Mutating a minibinder against FabZ

The target was FabZ from Buchnera aphidicola subsp. Acyrthosiphon pisum, the 3-hydroxyacyl-[acyl-carrier-protein] dehydratase of fatty acid synthesis. The site covered several strands, a nearby loop and the N-terminal tail.

Target sequence: MNVINNTLNIKKIFKILPHRYPFLLIDRVLNFEKFKYLQAIKNCSINEPYFQGHFSNEPVFPGVLIIESMAQAASILIYKSTGELNINKLYYFVGVDDTRFKKIAIPGDQIFIKVTILKSNKNILIFKNIAVVNNDIICKSKIVFAKKYLF

Starting 94-residue binder: SKEELKEIVIKAIEKQIKKYFGEKVDVEKKAKIEIKEEKDEIKVYAELEFKDKYIEVLLSVSKSLSLEEIEKKLNEAIENSLKQGIFFIIVDLR

Computed backbone of the complex, before any changes:
């Protein structure tokens, strides 16, 4: 049914993020609002290479890749908000804070990611992020960017 | 009215959380709720985190629909979505 939203398919994501297989994790953007939030999806499939080594007899989506997925979602929101394709011209990625991994994700899971701008001023940009599978929050995190001083 | 529609969304979420998760949650106090009234429609957005669960509901309705019909369809939509593991619930009754 029709809800007005700002979806981005994989072709549009290719134009925004420089990441490619096997490190591009975001499959689809479901919605975003400039300078506020973005909602995206990461689908876990048994065919993804990190499940070969993490772990061979018990595939688990690595927690650090949940964080990377959140960072990719945040980068898309920054582009959609600012228009700058090269995020590295605007920001240093400086940290991950207040991170808790509450549940694992496995092949077959669809991870819903919501990144929300918590604080933004001339020096700093902080995202509050959650990852959700089947209504269960599996990860919470904050991602911190320092804004570059541009002349 | 916007206040009546807000109350319908709150009560529907509370009912379905109780039914599906077995939890009593004061949605009015715990949820982030936003209402936007437009020319021909009203949109109600509710976002709730409780006990490591996350639910988000976006209701879009025509101003011409009865509150009773809206309540019935909203409860059906939330129930069906939760049964399928869907937590980003969009209900379009325009």
């Amino acid at each position: 049914m029709n809800v007005i939203n700002n979806t981005l398919n994989i072709k549009k994501i290719f134009k925004i993020l420089p990441h490619r297989y096997p490190f591009l994790l975001i499959d689809r953007v479901l919605n975003f609002e400039k300078f506020k939030y973005l909602q995206a999806i990461k689908n876990c499939s048994i065919n993804e290479p990190y499940f070969q080594g993490h772990f061979s007899n018990e595939p688990v989506f690595p927690g650090v890749l949940i964080i990377e997925s959140m960072a990719q979602a945040a980068s898309i929101l920054i582009y959609k908000s600012t228009g700058e394709l090269n995020i590295n011209k605007l920001y240093y990625f400086v940290g991950v804070d207040d991170t808790r991994f509450k549940k694992i994700a496995i092949p077959g899971d669809q991870i819903f990611i919501k990144v929300t701008i918590l604080k933004s001023n001339k020096n700093i940009l902080i995202f509050k992020n959650i990852a959700v599978v089947n209504n269960d929050i599996i990860c919470k995190s904050k991602i911190v960017f320092a804004k570059k001083y541009l002349f | 009215s916007k206040e009546e529609l807000k109350e319908i969304v709150i009560k529907a979420i509370e009912k379905q959380i109780k039914k599906y998760f077995g939890e009593k949650v004061d949605v009015e106090k715990k949820a982030k709720i936003e209402i936007k009234e437009e020319k021909d429609e009203i949109k109600v957005y509710a976002e709730l985190e409780f006990k490591d669960k996350y639910i988000e509901v976006l209701l879009s309705v025509s101003k011409s629909l009865s509150l009773e019909e809206i309540e019935k369809k909203l409860n059906e939509a939330i129930e069906n979505s939760l049964k399928q593991g869907i937590f980003f619930i969009i209900v379009d009754l325009r």

All structures and binding effects here were predicted, and experiments might show something different. Each variant was made from the best design so far, the parent, and compared with it. Mutated residues always belong to the binder, and the partners they touch to the target.

We began with Tyr45 to His on strand 2 and Val91 to Gly on strand 4. Neither old residue had definable contacts, since the starting binder could not be placed reliably. The variant ranked better and became the parent. His45 lay against target Tyr37, while Gly91 grazed Asn2. Either smaller residue may have helped the sheet settle.

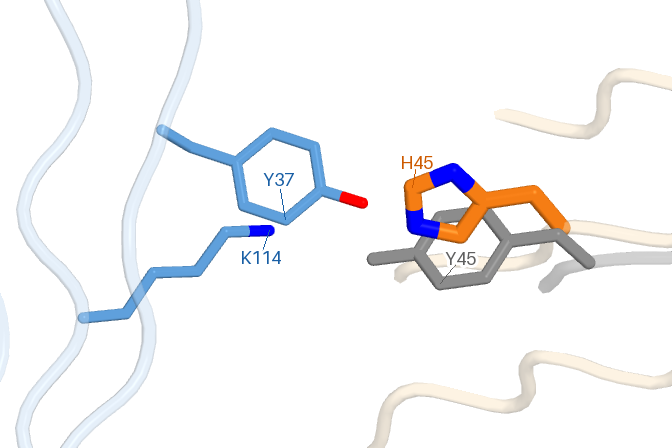
Tyr45 to His is shown with target Tyr37 and Lys114, with the old side chain gray, the new orange and the target's residues blue. Here and below, any dashes link polar atoms that lie close in one sampled model; the text follows the consensus of the predictions, so the two can differ.

Next came His45 to Phe and, on strand 4, Phe88 to Ile. His45 had touched target Tyr37, and Phe88 had covered Leu30, Gln39 and Phe112. The ranking hardly moved, so the parent stayed. Phe45 only brushed Lys114 and Ile88 lost Leu30, suggesting some tolerance at this stage.

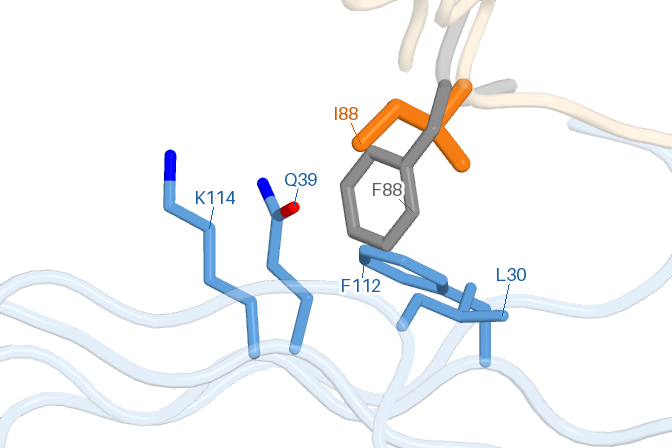
Phe88 to Ile appears with target Leu30, Gln39 and Phe112.

Leu58 to Phe on strand 3 accompanied Phe87 to Trp in a loop and Asp92 to Trp on strand 4. Leu58 had grazed target Asn31 and Tyr37, Asp92 had grazed Met1, and Phe87 had rested on Phe112, Val132 and Asn135. The modelled interaction was essentially unchanged, and none was kept. Phe58 and Trp87 reached Gln39 and Trp92 met Asn2, but binder Phe88 lost Gln39, perhaps offsetting those gains.

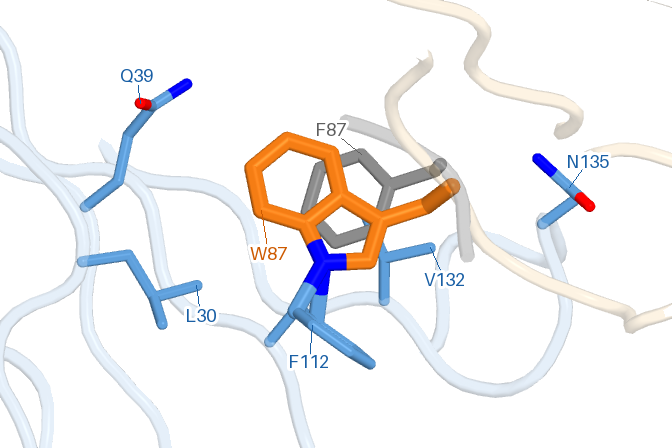
Phe87 to Trp appears with target Gln39, Phe112, Val132 and Asn135.

Glu56 to Lys and Ser60 to Arg on strand 3 came with terminal Arg94 to His. Only Glu56 had steady contacts, a hydrogen bond to target Gln39 and a salt bridge to Lys114. This variant ranked far worse and had no reliable placement, probably because a positive charge now faced Lys114.

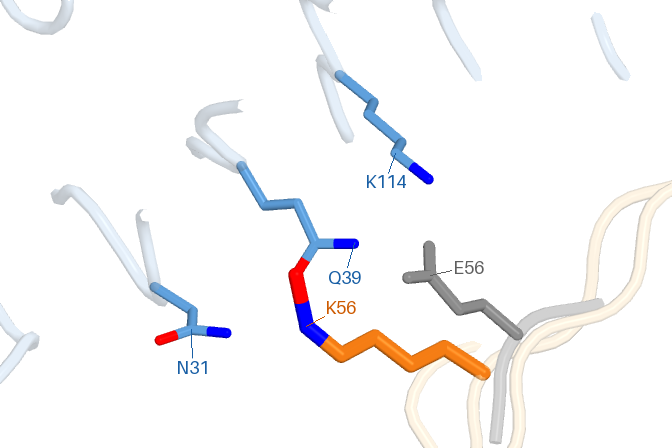
Glu56 to Lys appears with target Gln39 and Lys114.

Phe87 to Tyr and Phe88 to Tyr added hydroxyls to the rings on target Phe112. The result was level with the parent, which stayed. Both rings kept their partners, except that Tyr88 lost Gln39, so the hydroxyls apparently added little.

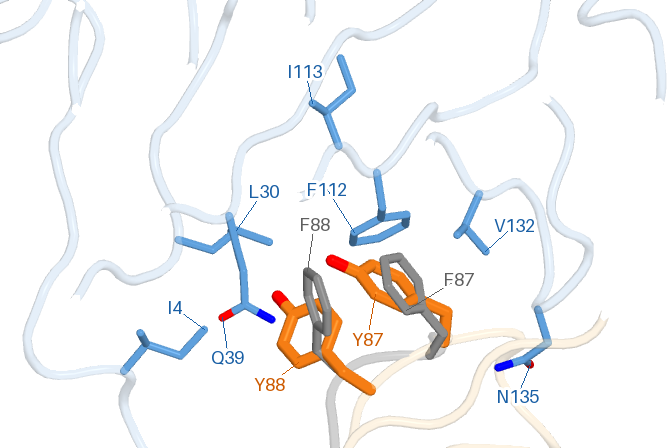
Phe87 to Tyr and Phe88 to Tyr appear with target Leu30, Phe112 and Val132.

Leu58 to Ile was paired with Ile90 to Asn on strand 4. Leu58 had skimmed target Asn31 and Tyr37, and Ile90 had leaned on Val3. The modelled interaction became much stronger, and both were kept. Ile58 sat against Tyr37, while Asn90 touched Ile4 and hydrogen-bonded to Asn31 and Gln39. An amide, both donor and acceptor, plausibly suited those target amides, though the two mutations were not separated here.

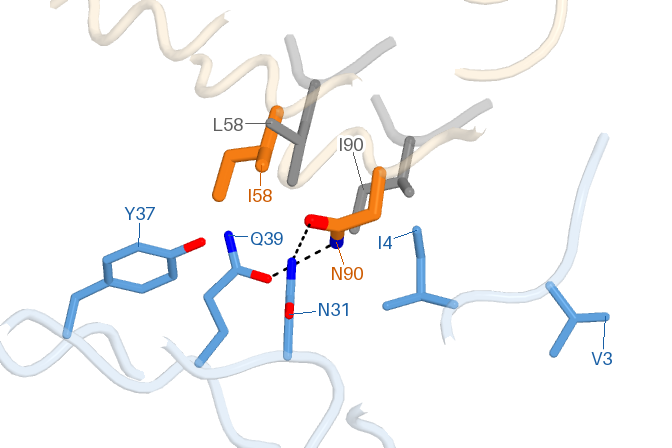
Ile90 to Asn and Leu58 to Ile appear with target Asn31, Tyr37 and Gln39.

Phe21 to Gln on helix 1 joined Asp52 to Gly in a loop and Asp92 to Glu. Phe21 had touched target Asn135, Asp92 had bonded to Asn2, and Asp52 had paired with Lys102 and the Ile137 backbone. The variant ranked better and was carried forward. Gln21 hydrogen-bonded to Asn135, Glu92 paired backbones with Asn2, and Gly52 kept its backbone bond without the salt bridge. A polar partner for Asn135 or a more relaxed turn could explain the gain.

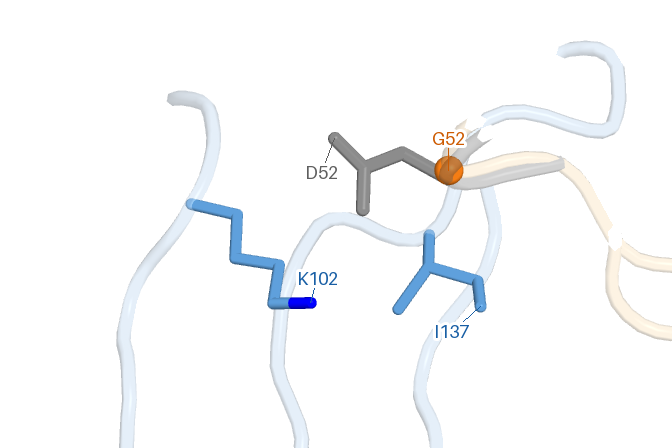
Asp52 to Gly appears with target Lys102 and Ile137.

Lys53 to Ala on strand 3 and Phe87 to His altered a salt bridge to target Asp136 and a ring on Asn134 and Asn135. The modelled interaction weakened sharply. His87 hydrogen-bonded to Asn135, but binder Gln21 no longer did, so there was probably little compensation for the missing charge pair.

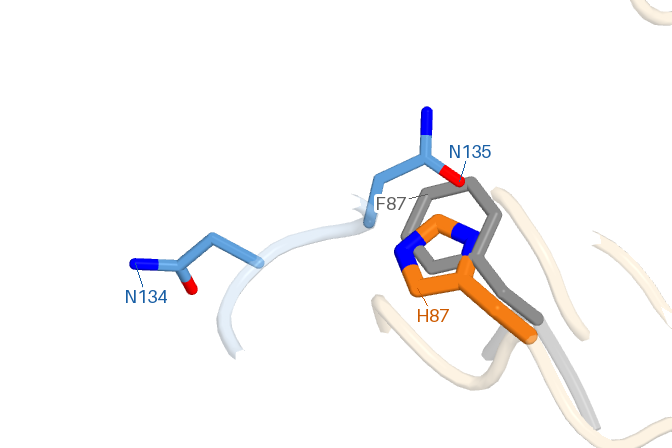
Phe87 to His appears with target Asn134 and Asn135.

Ala77 to Ile and Asn80 to Glu on helix 2 came with Phe88 to Tyr. Ala77 had touched target Met1, Asn80 had no steady partner, and Phe88 had spanned Leu30, Gln39, Phe112, Lys114 and Val132. This ranked worse. Ile77 only grazed Met1, and Tyr88 gained a backbone hydrogen bond with Asn2 but retained just Leu30 and Phe112. Reduced packing may have been the cost.

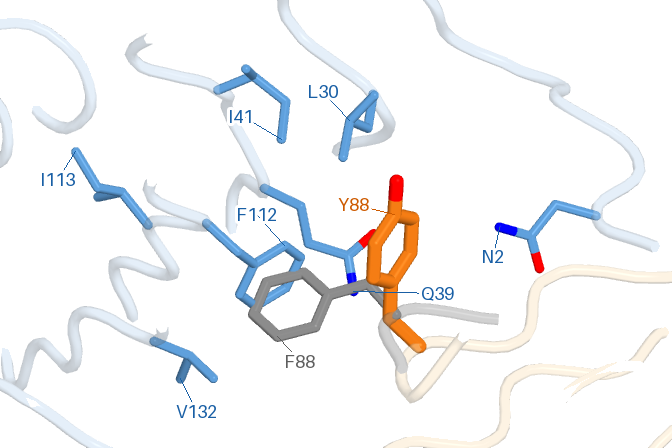
Phe88 to Tyr appears with target Asn2, Leu30 and Phe112.

Glu49 to Leu on strand 2 was combined with Ile58 to Val. Glu49 had lain on target Ile137 and salt-bridged Lys140, while Ile58 had met Tyr37. The variant ranked far worse, with no dependable binding arrangement. Losing the charge pair, shortening the side chain beside Tyr37, or both could be responsible.

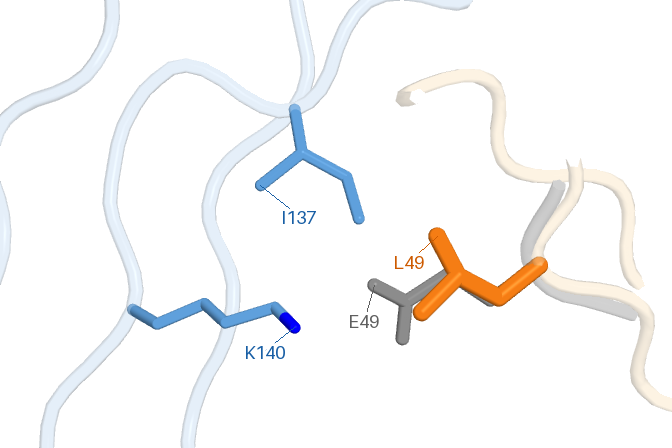
Glu49 to Leu appears with target Ile137 and Lys140.

Ser60 to Gln, Ser81 to Lys on helix 2 and Phe88 to Tyr followed. Ser60 had no steady partner, Ser81 had brushed target Met1, and Phe88 had occupied the Phe112 patch. The modelled interaction became much weaker. Gln60 grazed Ile4, Lys81 met Met1, and Tyr88 hydrogen-bonded to Gln39. Binder Asn90 lost Asn31, however, hinting that a more useful polar arrangement had been disturbed.

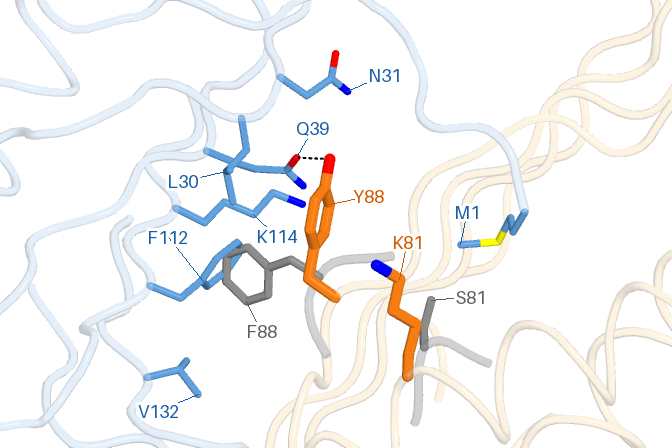
Phe88 to Tyr and Ser81 to Lys appear with target Met1, Gln39 and Phe112.

Glu47 to Thr on strand 2 accompanied two reversions, Asn90 to Ile and Gly91 to Val. Glu47 had salt-bridged target Lys114, Asn90 had bonded to Asn31 and Gln39, and Gly91 had skimmed the target's tail. The combination ranked far worse. Thr47 scarcely reached Lys114 and Ile90 kept only Ile4, making lost polar contacts the likely cause.

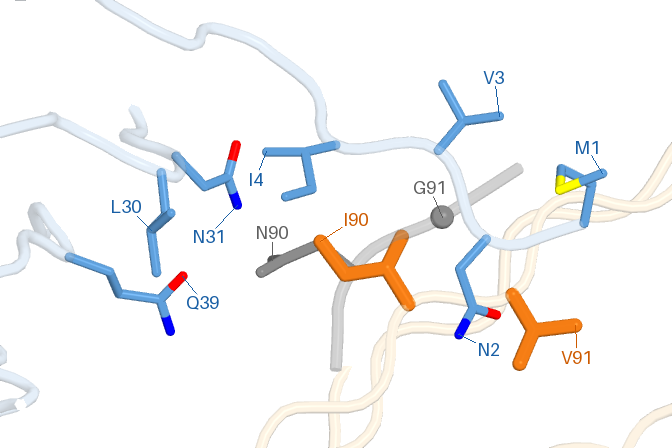
Asn90 to Ile and Gly91 to Val appear with target Asn2, Ile4, Asn31 and Gln39.

Glu56 to Leu and Phe87 to Trp changed a partner of target Gln39 and Lys114 and the ring on Asn134 and Asn135. The variant ranked far worse, and its position became uncertain. Trp87 had been tolerated in an earlier parent, so suspicion fell on leucine, which could replace neither of glutamate's polar bonds.

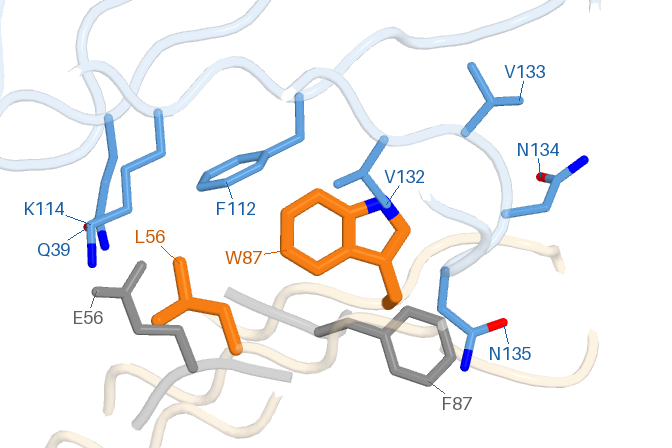
Phe87 to Trp and Glu56 to Leu appear with target Gln39, Lys114, Asn134 and Asn135.

Lys53 to Arg and Phe88 to Asp changed the residues on target Asp136 and the Phe112 patch. A much weaker modelled interaction resulted, and the binder shifted. Arg53 kept the salt bridge, but Asp88 found no lasting contact, probably because a carboxylate suited that largely hydrophobic patch poorly.

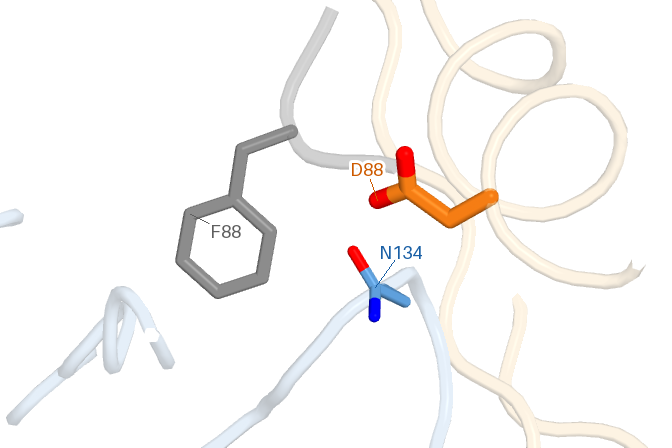
Phe88 to Asp appears with target Asn134, with the old binder laid onto the new pose.

Ile55 to Leu and Ile58 to Leu, both on strand 3, reshaped residues that had grazed target Asn135 and rested on Tyr37, respectively. The pair ranked worse. Leu55 had no steady partner and Leu58 still met Tyr37, so the contacts offered little explanation.

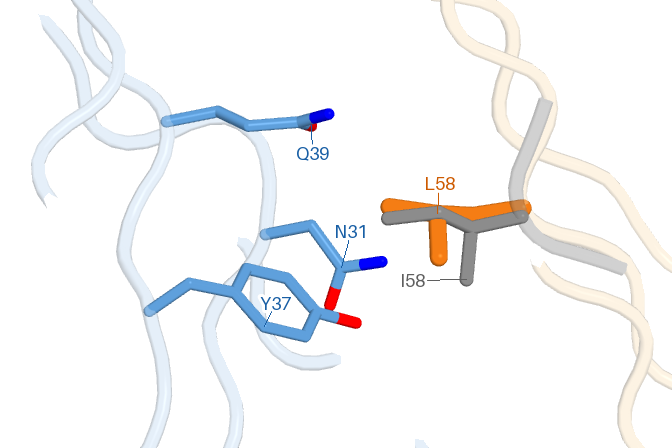
Ile58 to Leu appears with target Asn31, Tyr37 and Gln39.

Lys53 to His, Tyr54 to Asn and Ser81 to Lys came together. Lys53 had paired with target Asp136 and Ser81 had brushed Met1. Tyr54, on strand 3, had covered Ile130, Val132 and Ile137 while pairing backbones with Asn135. This ranked far worse and could not be placed with confidence. Removing both the hydrophobic cover and the neighbouring charge was a plausible cause.

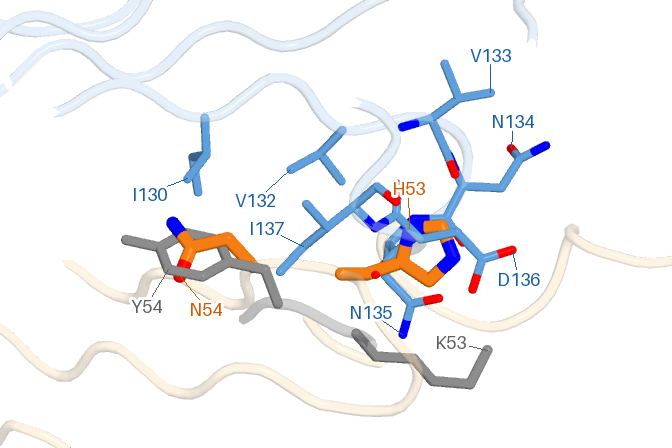
Tyr54 to Asn and Lys53 to His appear with target Ile130, Val132, Asp136 and Ile137, with the variant laid onto the parent's pose.

Ile13 to Leu on helix 1 was paired with Tyr54 to Trp. Ile13 had no steady target contact, while Tyr54 had lain across Ile130, Val132 and Ile137. The modelled interaction grew stronger, and both were kept. Trp54 retained those partners and the backbone bond, though binder Phe88 lost Leu30 and Lys114. The larger ring may have covered the patch better, but an indirect effect of Leu13, still without a steady partner, remained possible.

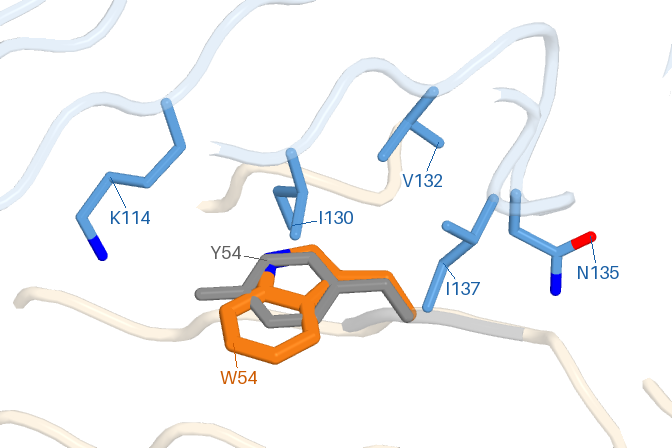
Tyr54 to Trp appears with target Ile130, Val132, Asn135 and Ile137.

That variant was the best overall, ranking far better than the start with a confidently predicted interface.

Final sequence: SKEELKEIVIKALEKQIKKYQGEKVDVEKKAKIEIKEEKDEIKVHAELEFKGKWIEVILSVSKSLSLEEIEKKLNEAIENSLKQGIFFINGELR

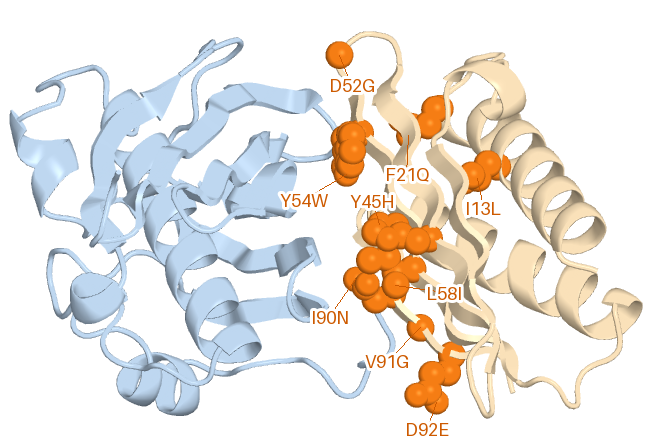
The final complex shows the target in pale blue and the binder in pale orange, with side chains changed from the start as orange spheres.

The predictions favored a binder sheet combining hydrophobic cover with matched polar partners. That meant a large aromatic at binder position 54 over target Ile130, Val132 and Ile137, a hydrophobic residue at 88, preferably Phe, on target Phe112, and binder His45 and Ile58 against target Tyr37. Binder Glu47 and Glu56 paired with target Lys114, Glu49 with target Lys140, and Lys53 with target Asp136. Binder Asn90 bonded to target Asn31 and Gln39, and Gln21 to target Asn135, while binder positions 52 and 54 supplied backbone hydrogen bonds. Because mutations came in groups, the value of each remains an inference. The predictions argued against removing or reversing those paired charges, shrinking position 54, placing an acid at 88, or adding contacts at the expense of Asn90's hydrogen bonds.